Computed effects of sequence changes in a minibinder against an OsmC family protein

The target is an OsmC family protein from an unclassified Microbacterium, and the sequence may be one domain of it.

Target sequence: MATEIQAGKHRFLVDEPSGLAGDDAAASPVEYALGALVSCQVVVFRLYAQALGLTIDEIEITAEGDLDVRKLFGIDESGRAGFHDVRLKVDISGPNSAAEYENLRQVVDAHCPVLDLFSNAVPTASALV

Starting binder, the first parent sequence: DDPDEAANARLEAMLAVIFAKLAELMRNGSDAEVREYKRRADRFLLENGPIRRYKVRARVRSQ

Backbone model:
């Protein structure tokens, strides 16, 4: 069933495909996680392109992730529930050199907060209230 | 996404059947029956590819 999320004054829907007991009315939770990653990458690319005096005419960022469904459904308890691999592809067009865009990508990689969430564990607590 | 989409759909169909049976056994079966079904399901998913693939894209032009 679709879930409505409130983030400050904003609202959005999250769902699942029909085969996973959803209504296929919106993207899934893990797709939104990848969405946060690619959107944060765009933000940080724009920030550092401006700081470095580079021009981006068009940018496309694709994130792919692989998830073993066995843990989620309790079939295999030994694995991890989340993505075991995430891959980013960055395609930039503009007037600057390939070397300049590669340097930009490395700077972005070092400063992207959502990429950091994927790369490093965050102490996390949950409780019934 | 066409080949991944078809593979994902097939995996989802297998999971729907597997989880329905597992849930029934968890309600009505013994612990041994649940463990045995999980072993069979685990082997079946491994043989058919238990990996669901996700792809998301952002595209923005000119700033």
């Amino acid at each position: 069933m679709a879930t409505e999320i409130q983030a400050g004054k904003h609202r959005f829907l999250v769902d699942e495909p029909s085969g996973l007991a959803g209504d296929d009315a919106a993207a899934s939770p893990v797709e939104y996680a990848l969405g946060a990653l690619v959107s944060c990458q765009v933000v940080v690319f724009r920030l550092y392109a401006q700081a470095l005096g580079l021009t981006i005419d068009e940018i496309e960022i694709t994130a792919e992730g692989d998830l073993d469904v066995r843990k989620l459904f309790g079939i295999d308890e030994s694995g991890r529930a989340g993505f075991h691999d995430v891959r980013l592809k960055v395609d930039i067009s503009g007037p600057n050199s390939a070397a300049e865009y590669e340097n930009l990508r490395q700077v972005v990689d070092a400063h992207c907060p959502v990429l950091d969430l994927f790369s490093n564990a965050v102490p996390t607590a949950s409780a019934l209230v | 996404d066409d080949p991944d989409e078809a593979a994902n759909a097939r995996l989802e169909a297998m999971l729907a059947v597997i989880f329905a049976k597992l849930a029934e056994l968890m309600r009505n079966g013994s612990d041994a029956e649940v463990r045995e079904y999980k072993r069979r399901a685990d082997r079946f998913l491994l043989e058919n590819g238990p990996i669901r693939r996700y792809k998301v894209r952002a595209r923005v032009r000119s700033q």

The structures and the verdicts below are all computed: they give a prediction model's view of the interface, and nothing here has been measured in a lab.

The first design combines L15A, Y54Q and R61T. In the parent sequence, L15 on helix 1 packs against the target's V69 and F73. Y54 on the binder's strand lies against V30, E31 and F83 of the target, while R61, near the strand's end, rests on E58. The calculation disfavors the trio, so the parent sequence stays. A15 keeps F73 but loses V69, Q54 loses its packing on E31, and T61 makes only light contact. A likely reason is lost contact area, since all three new side chains are smaller. The backbone H-bond from position 54 to the target's G65 survives.

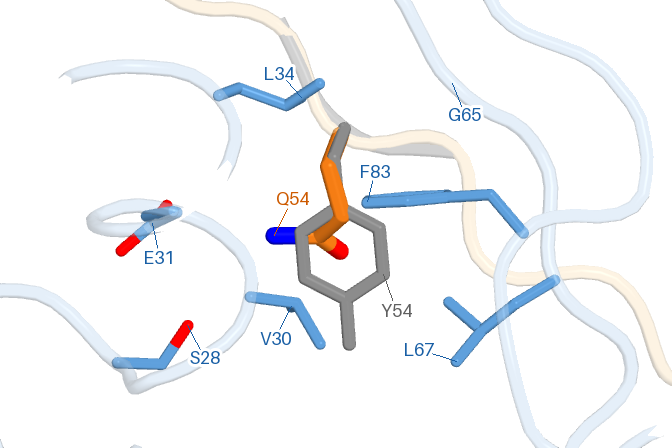
Close-up of Y54Q, with the old side chain gray, the new one orange and target residues including V30, E31 and F83 blue. Here and below, any dashes link polar atoms that lie close in one sampled model; the discussion ignores those that don't recur across predictions.

The next design carries E12K, L22Q and Y54D. E12 on helix 1 packs on the target's P17, G19 and L20, L22 near the end of that helix has only a slight contact with F73, and Y54 is the strand tyrosine described above. This design is strongly disfavored, and the parent sequence is kept. K12 has only loose contacts, and Q22 gains an H-bond to the backbone of the target's F73. D54 still packs on E31 but loses V30 and F83. The probable problem at 54 is charge: an acid now sits close to the acidic E31, where an aromatic ring used to be.

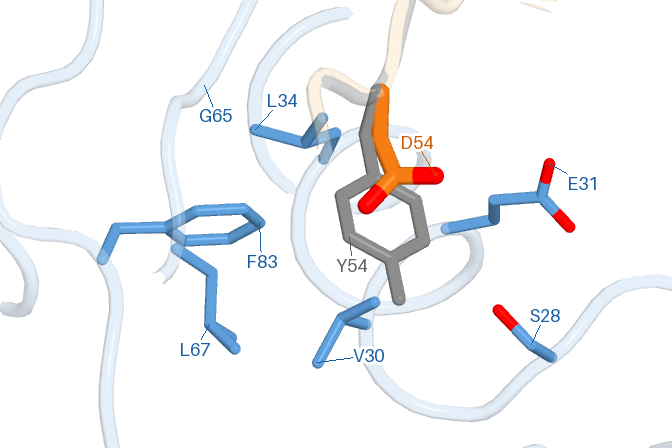
Close-up of Y54D beside target residues including V30, E31 and F83.

Now P50T, A58V and S62L. P50, in the loop before the strand, packs on the target's D68 and R70. A58, mid-strand, packs on V38, and S62, just past the strand, has only a backbone H-bond to D57. The calculation favors this design, and it becomes the parent sequence with all three changes. V58 now reaches V38, V42 and I61, and L62 packs on R46 and I56. T50 keeps its backbone H-bond to V69 and its packing on R70, but not the packing on D68. The added greasy surface at 58 and 62 plausibly helps, though the three changes aren't tested apart.

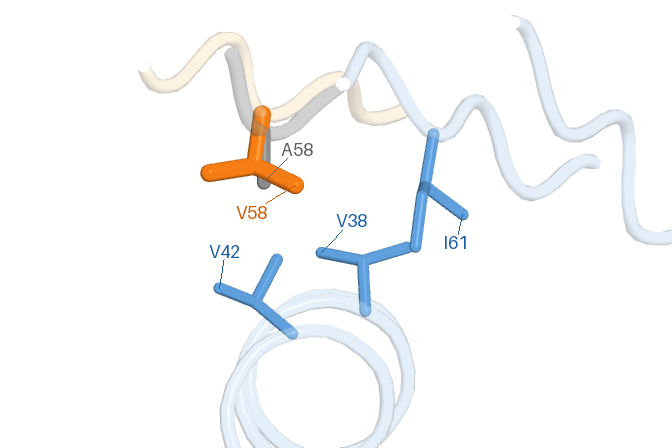
Close-up of A58V beside the target's V38, V42 and I61.

L15P, L46I and Q63E come next. L15 still packs on the target's V69 and F73, L46 on helix 2 packs on R70, and Q63 at the binder's C-terminus contacts T55 and D57. The result is strongly disfavored, and the parent sequence doesn't change. P15 touches L20 and F73 but not V69, and L11 loses V69 as well. I46 keeps R70, while E63 is left with a faint contact to I56. Proline fits poorly inside a helix, which may explain much of the loss, but the other two changes can't be cleared.

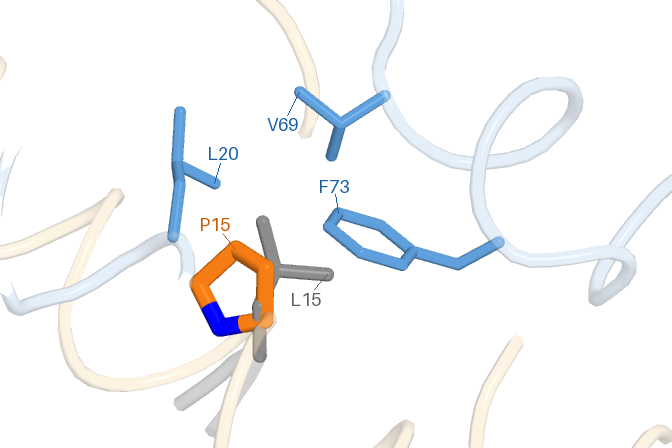
Close-up of L15P beside the target's L20, V69 and F73.

The following design has L15M, V58Y and R61P. L15 has the same two partners, V58 packs on the target's V38, V42 and I61, and R61 lightly touches D57 and E58. It is disfavored, and the parent sequence stands. M15 keeps both of its partners. Y58 retains V38 and V42 but drops its side-chain packing on I61, and P61 has no steady contact. Nearby, V60 loses V42 and L62 loses its backbone H-bond to D57. Tyrosine's bulk may be too much for the site at 58, although R61P could also be disturbing this end of the strand.

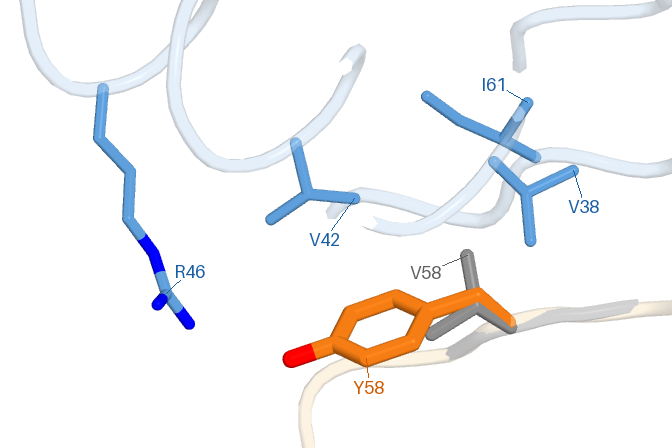
Close-up of V58Y beside the target's V38, V42, R46 and I61.

D42E, K55S and L62V are combined next. D42 on helix 2 forms a salt bridge with the target's R70, packs on I75 and sits close to the acidic D76. K55 on the strand packs on T62 and E64, and L62 covers R46 and I56. The calculation strongly disfavors the set, leaving the parent sequence in place. E42 keeps the salt bridge but still crowds D76. S55 makes only glancing contacts, and V62 loses R46. The shorter side chains at 55 and 62 probably cover less of the target, but the share of each change is unknown.

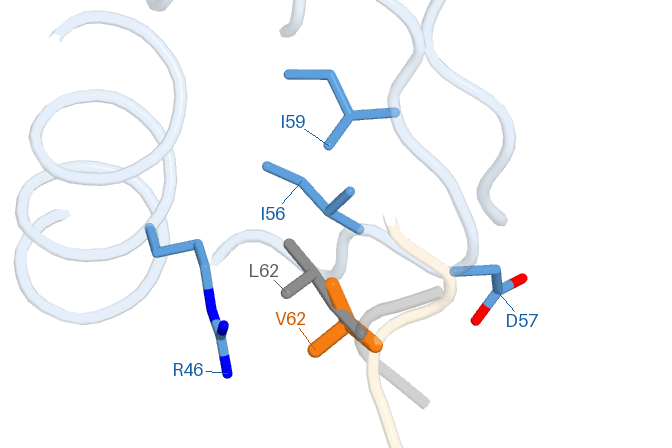
Close-up of L62V beside the target's R46, I56, D57 and I59.

Another design pairs A41F with R53L and R57S. A41 on helix 2 packs on the target's I75. On the strand, R53 forms a salt bridge with D66, and R57 forms one with E60. Once more the verdict is strongly disfavored, with no change to the parent sequence. F41 touches I75 only weakly, L53 has loose contacts, and S57 packs on T62 instead of E60. The clearest inference is electrostatic: two arginines facing acidic target residues are gone, and neither replacement carries a charge.

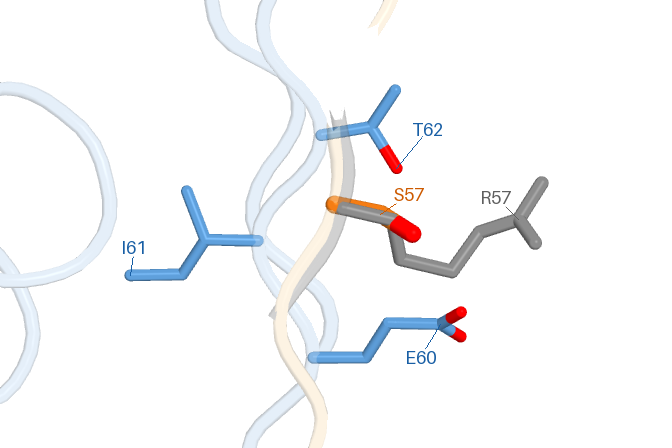
Close-up of R57S beside the target's E60, I61 and T62.

A41Y, V58I and R61N make up the next design. A41 packs on the target's I75, V58 on V38, V42 and I61, and R61 has its light contacts with D57 and E58. This too is strongly disfavored, and the parent sequence holds. I58 keeps all its partners and adds S39, while N61 looks much like R61. Only Y41 visibly loses ground, with its hold on I75 reduced to a faint touch. A bulky ring may suit that spot poorly, but the contacts don't fully explain so large a drop.

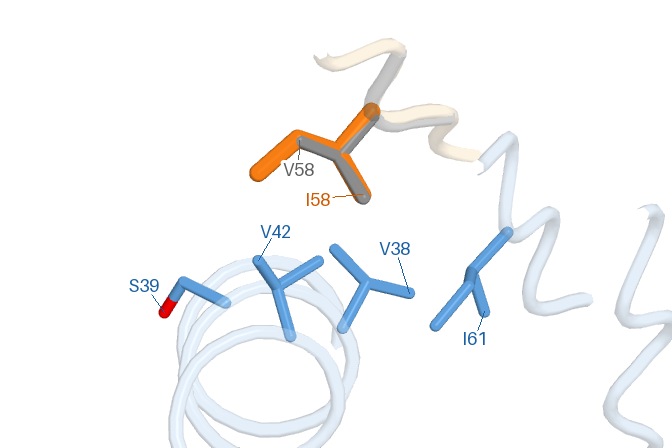
Close-up of V58I beside the target's V38, S39, V42 and I61.

Next come Y54R, V56Q and L62K. Y54 packs on the target's V30, E31, L67 and F83, V56 on E31, L34 and V38, and L62 on R46 and I56. The calculation strongly disfavors this design and the parent sequence remains. The model can't place any of the three new residues reliably, so there are no new contacts to interpret. What can be said is that three largely hydrophobic side chains have become polar or charged at once, which plausibly weakens the predicted interface.

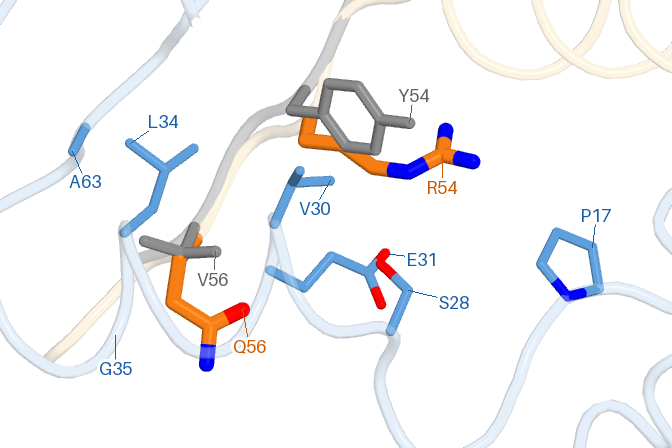
Close-up of Y54R and V56Q beside target residues including V30, E31, L34 and A63.

The design after that has L15D, F19L and A41G. L15 packs on the target's V69 and F73, F19, one helical turn further along, also packs on F73, and A41 packs on I75. It is strongly disfavored, and the parent sequence is unchanged. D15 loses V69, L19 still reaches F73, and G41 barely meets I75. L11 loses V69 and E12 loses G19 and L20, so helix 1 fits less closely overall. A charged side chain in a greasy patch is a likely contributor, alongside the other two changes.

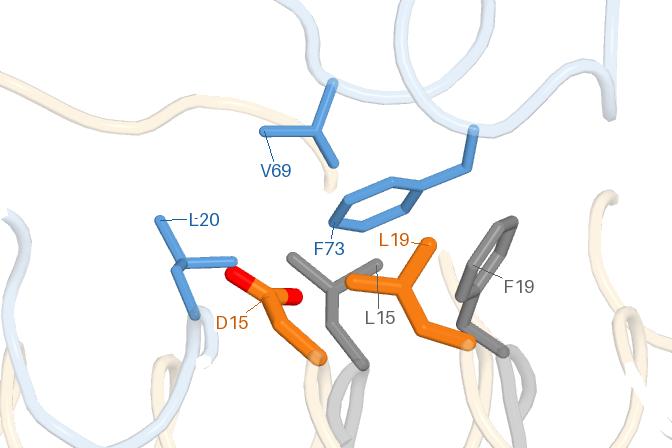
Close-up of L15D and F19L beside the target's L20, V69 and F73.

L15M, I51L and L62V are milder swaps. L15 has its usual partners, I51 at the start of the strand packs on the target's D66 and D68, and L62 packs on R46 and I56. The calculation disfavors them together, so the parent sequence stays. M15 and V62 keep their partners, but L51 loses D66. V60 also loses V42, and Q63 its backbone H-bond to D57. These are small losses between similar hydrophobic residues, and the contacts don't show which change matters most.

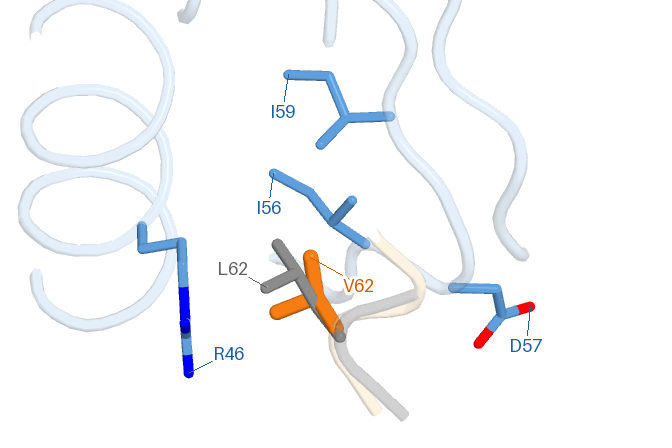
Close-up of L62V beside the target's R46, I56, D57 and I59.

D4Y, F19W and R52V are next. D4, early in helix 1, has no steady target contact. F19 packs on the target's F73, and R52 on the strand has a backbone H-bond to L67. This design is favored, and the parent sequence now carries all three changes. Y4 packs on E64 and forms an H-bond with it, W19 stays on F73, and V52 keeps the backbone H-bond while adding packing on L67 and V69. Swapping a charged side chain for a hydrophobic one at 52 fits those greasy neighbors, though the gain belongs to the set.

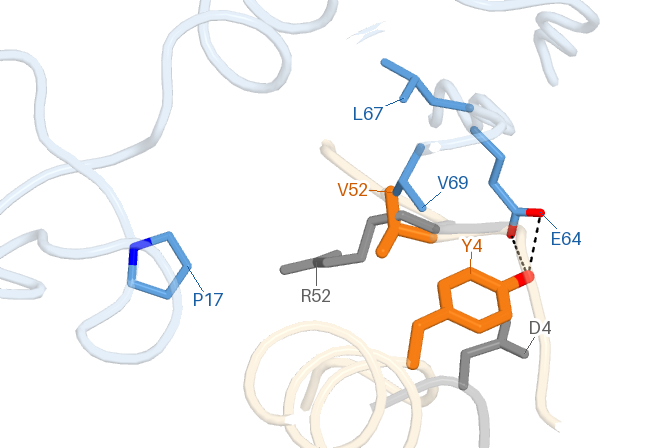
Close-up of R52V and D4Y beside the target's P17, E64, L67 and V69.

The next design joins D42N, I51M and L62I. D42 has its salt bridge with the target's R70, packing on I75 and proximity to D76. I51 packs on D66, L67, D68 and H84, and L62 on R46, I56 and I59. The combination is disfavored, and the parent sequence keeps D42, I51 and L62. N42 swaps the salt bridge for an H-bond to R70, M51 holds all its partners, and I62 loses I59. Y4 also loses its contacts with E64. The smaller reach of I62 may count, but the cause stays open.

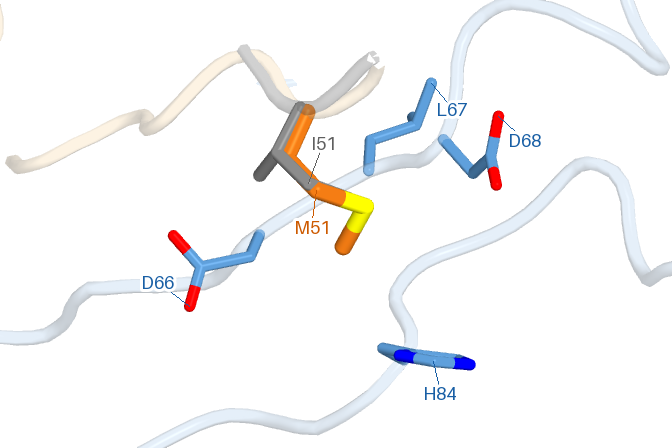
Close-up of I51M beside the target's D66, L67, D68 and H84.

A41P, L46M and R53Y follow. A41 packs on the target's I75, L46 touches R70 lightly, and R53 has its salt bridge with D66. The calculation strongly disfavors this design, and the parent sequence carries on. The whole binder shifts on the target. P41 now packs on D76, M46 is no better than L46, and Y53 packs on D66, L67, D68 and H84 but can't replace the salt bridge. D42 loses its salt bridge with R70 too. A proline within helix 2 may well underlie the shift.

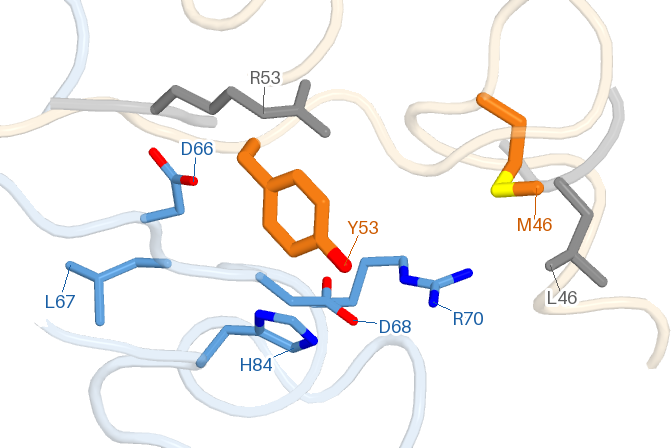
Close-up of R53Y and L46M, with the old binder laid onto the new pose, beside the target's D66, L67, D68, R70 and H84.

D2N, D42N and K55R come together next. D2, near the N-terminus, sits close to the target's acidic E31. D42 bonds to R70 but lies near D76, and K55 packs on T62 and E64. The calculation favors the design, so all three changes enter the parent sequence. N2 touches E31 without a like charge, N42 keeps an H-bond to R70 and its packing on I75, and R55 adds a salt bridge with E64. Less negative charge facing an acidic surface is the probable theme. D42N also appears in the disfavored set with I51M and L62I, so its own effect is unsettled.

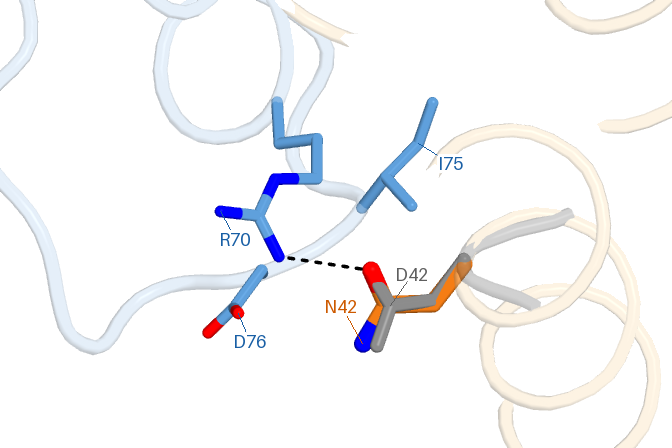
Close-up of D42N beside the target's R70, I75 and D76.

Finally, A16H, T50N and I51R. A16 on helix 1 lightly touches the target's G19, T50 packs on R70 with a backbone H-bond to V69, and I51 packs on D66, L67, D68 and H84. The set is disfavored, and the parent sequence stands. H16 changes little, and N50 keeps its contacts and gains an H-bond to D68. R51, however, only grazes D66 and L67. Losing a hydrophobic side chain there is the likeliest cost.

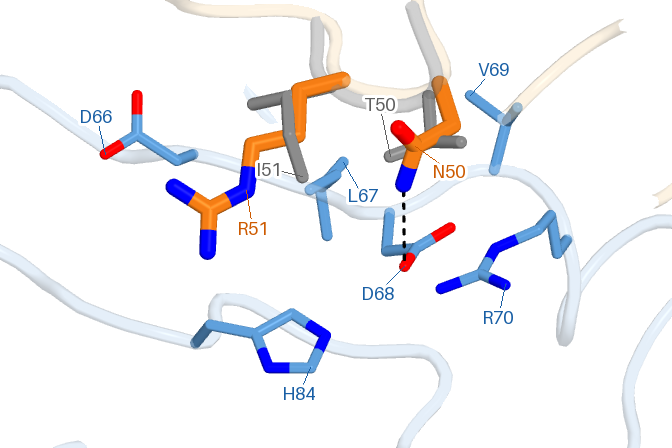
Close-up of T50N and I51R beside target residues including D66, D68, V69 and H84.

The best design overall is therefore the parent sequence that came out of D2N, D42N and K55R, and the calculation strongly favors it over the starting binder.

Final sequence: DNPYEAANARLEAMLAVIWAKLAELMRNGSDAEVREYKRRANRFLLENGTIVRYRVRVRVRLQ

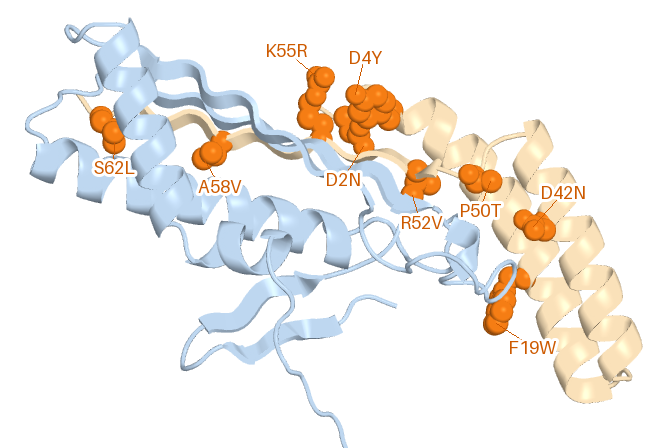
The whole final complex, with the target pale blue, the binder pale orange and the side chains that differ from the start as orange spheres.

What does this target want from a binder? The predictions favor a strand, residues 51 to 60, paired with the target's 59 to 67 stretch through backbone H-bonds. Its side chains split into two kinds. Positions 52, 56 and 58 favor hydrophobic residues, with valine in all three, and 54 favors tyrosine: Q, D and R there all sit in disfavored sets. Positions 53, 55, 57 and 59 favor basic residues facing the target's D66, E64, E60 and E58. I51 and L62 are best left alone, as every replacement tried once they were in the parent sequence falls in a disfavored design.

On the helices, L11, L15 and an aromatic residue at 19 cover V69 and F73, and no substitute for L15 appears in a favored set. A41 looks best kept small but not glycine, since F, Y, G and P all come in strongly disfavored designs. N42 is reasonable but unproven on its own. The things to avoid are new acids near E31, E64 or D76, proline within a helix, and polar side chains on the greasy patches. Because the changes were always made in groups, each of these is a lean in the predictions, not an isolated effect.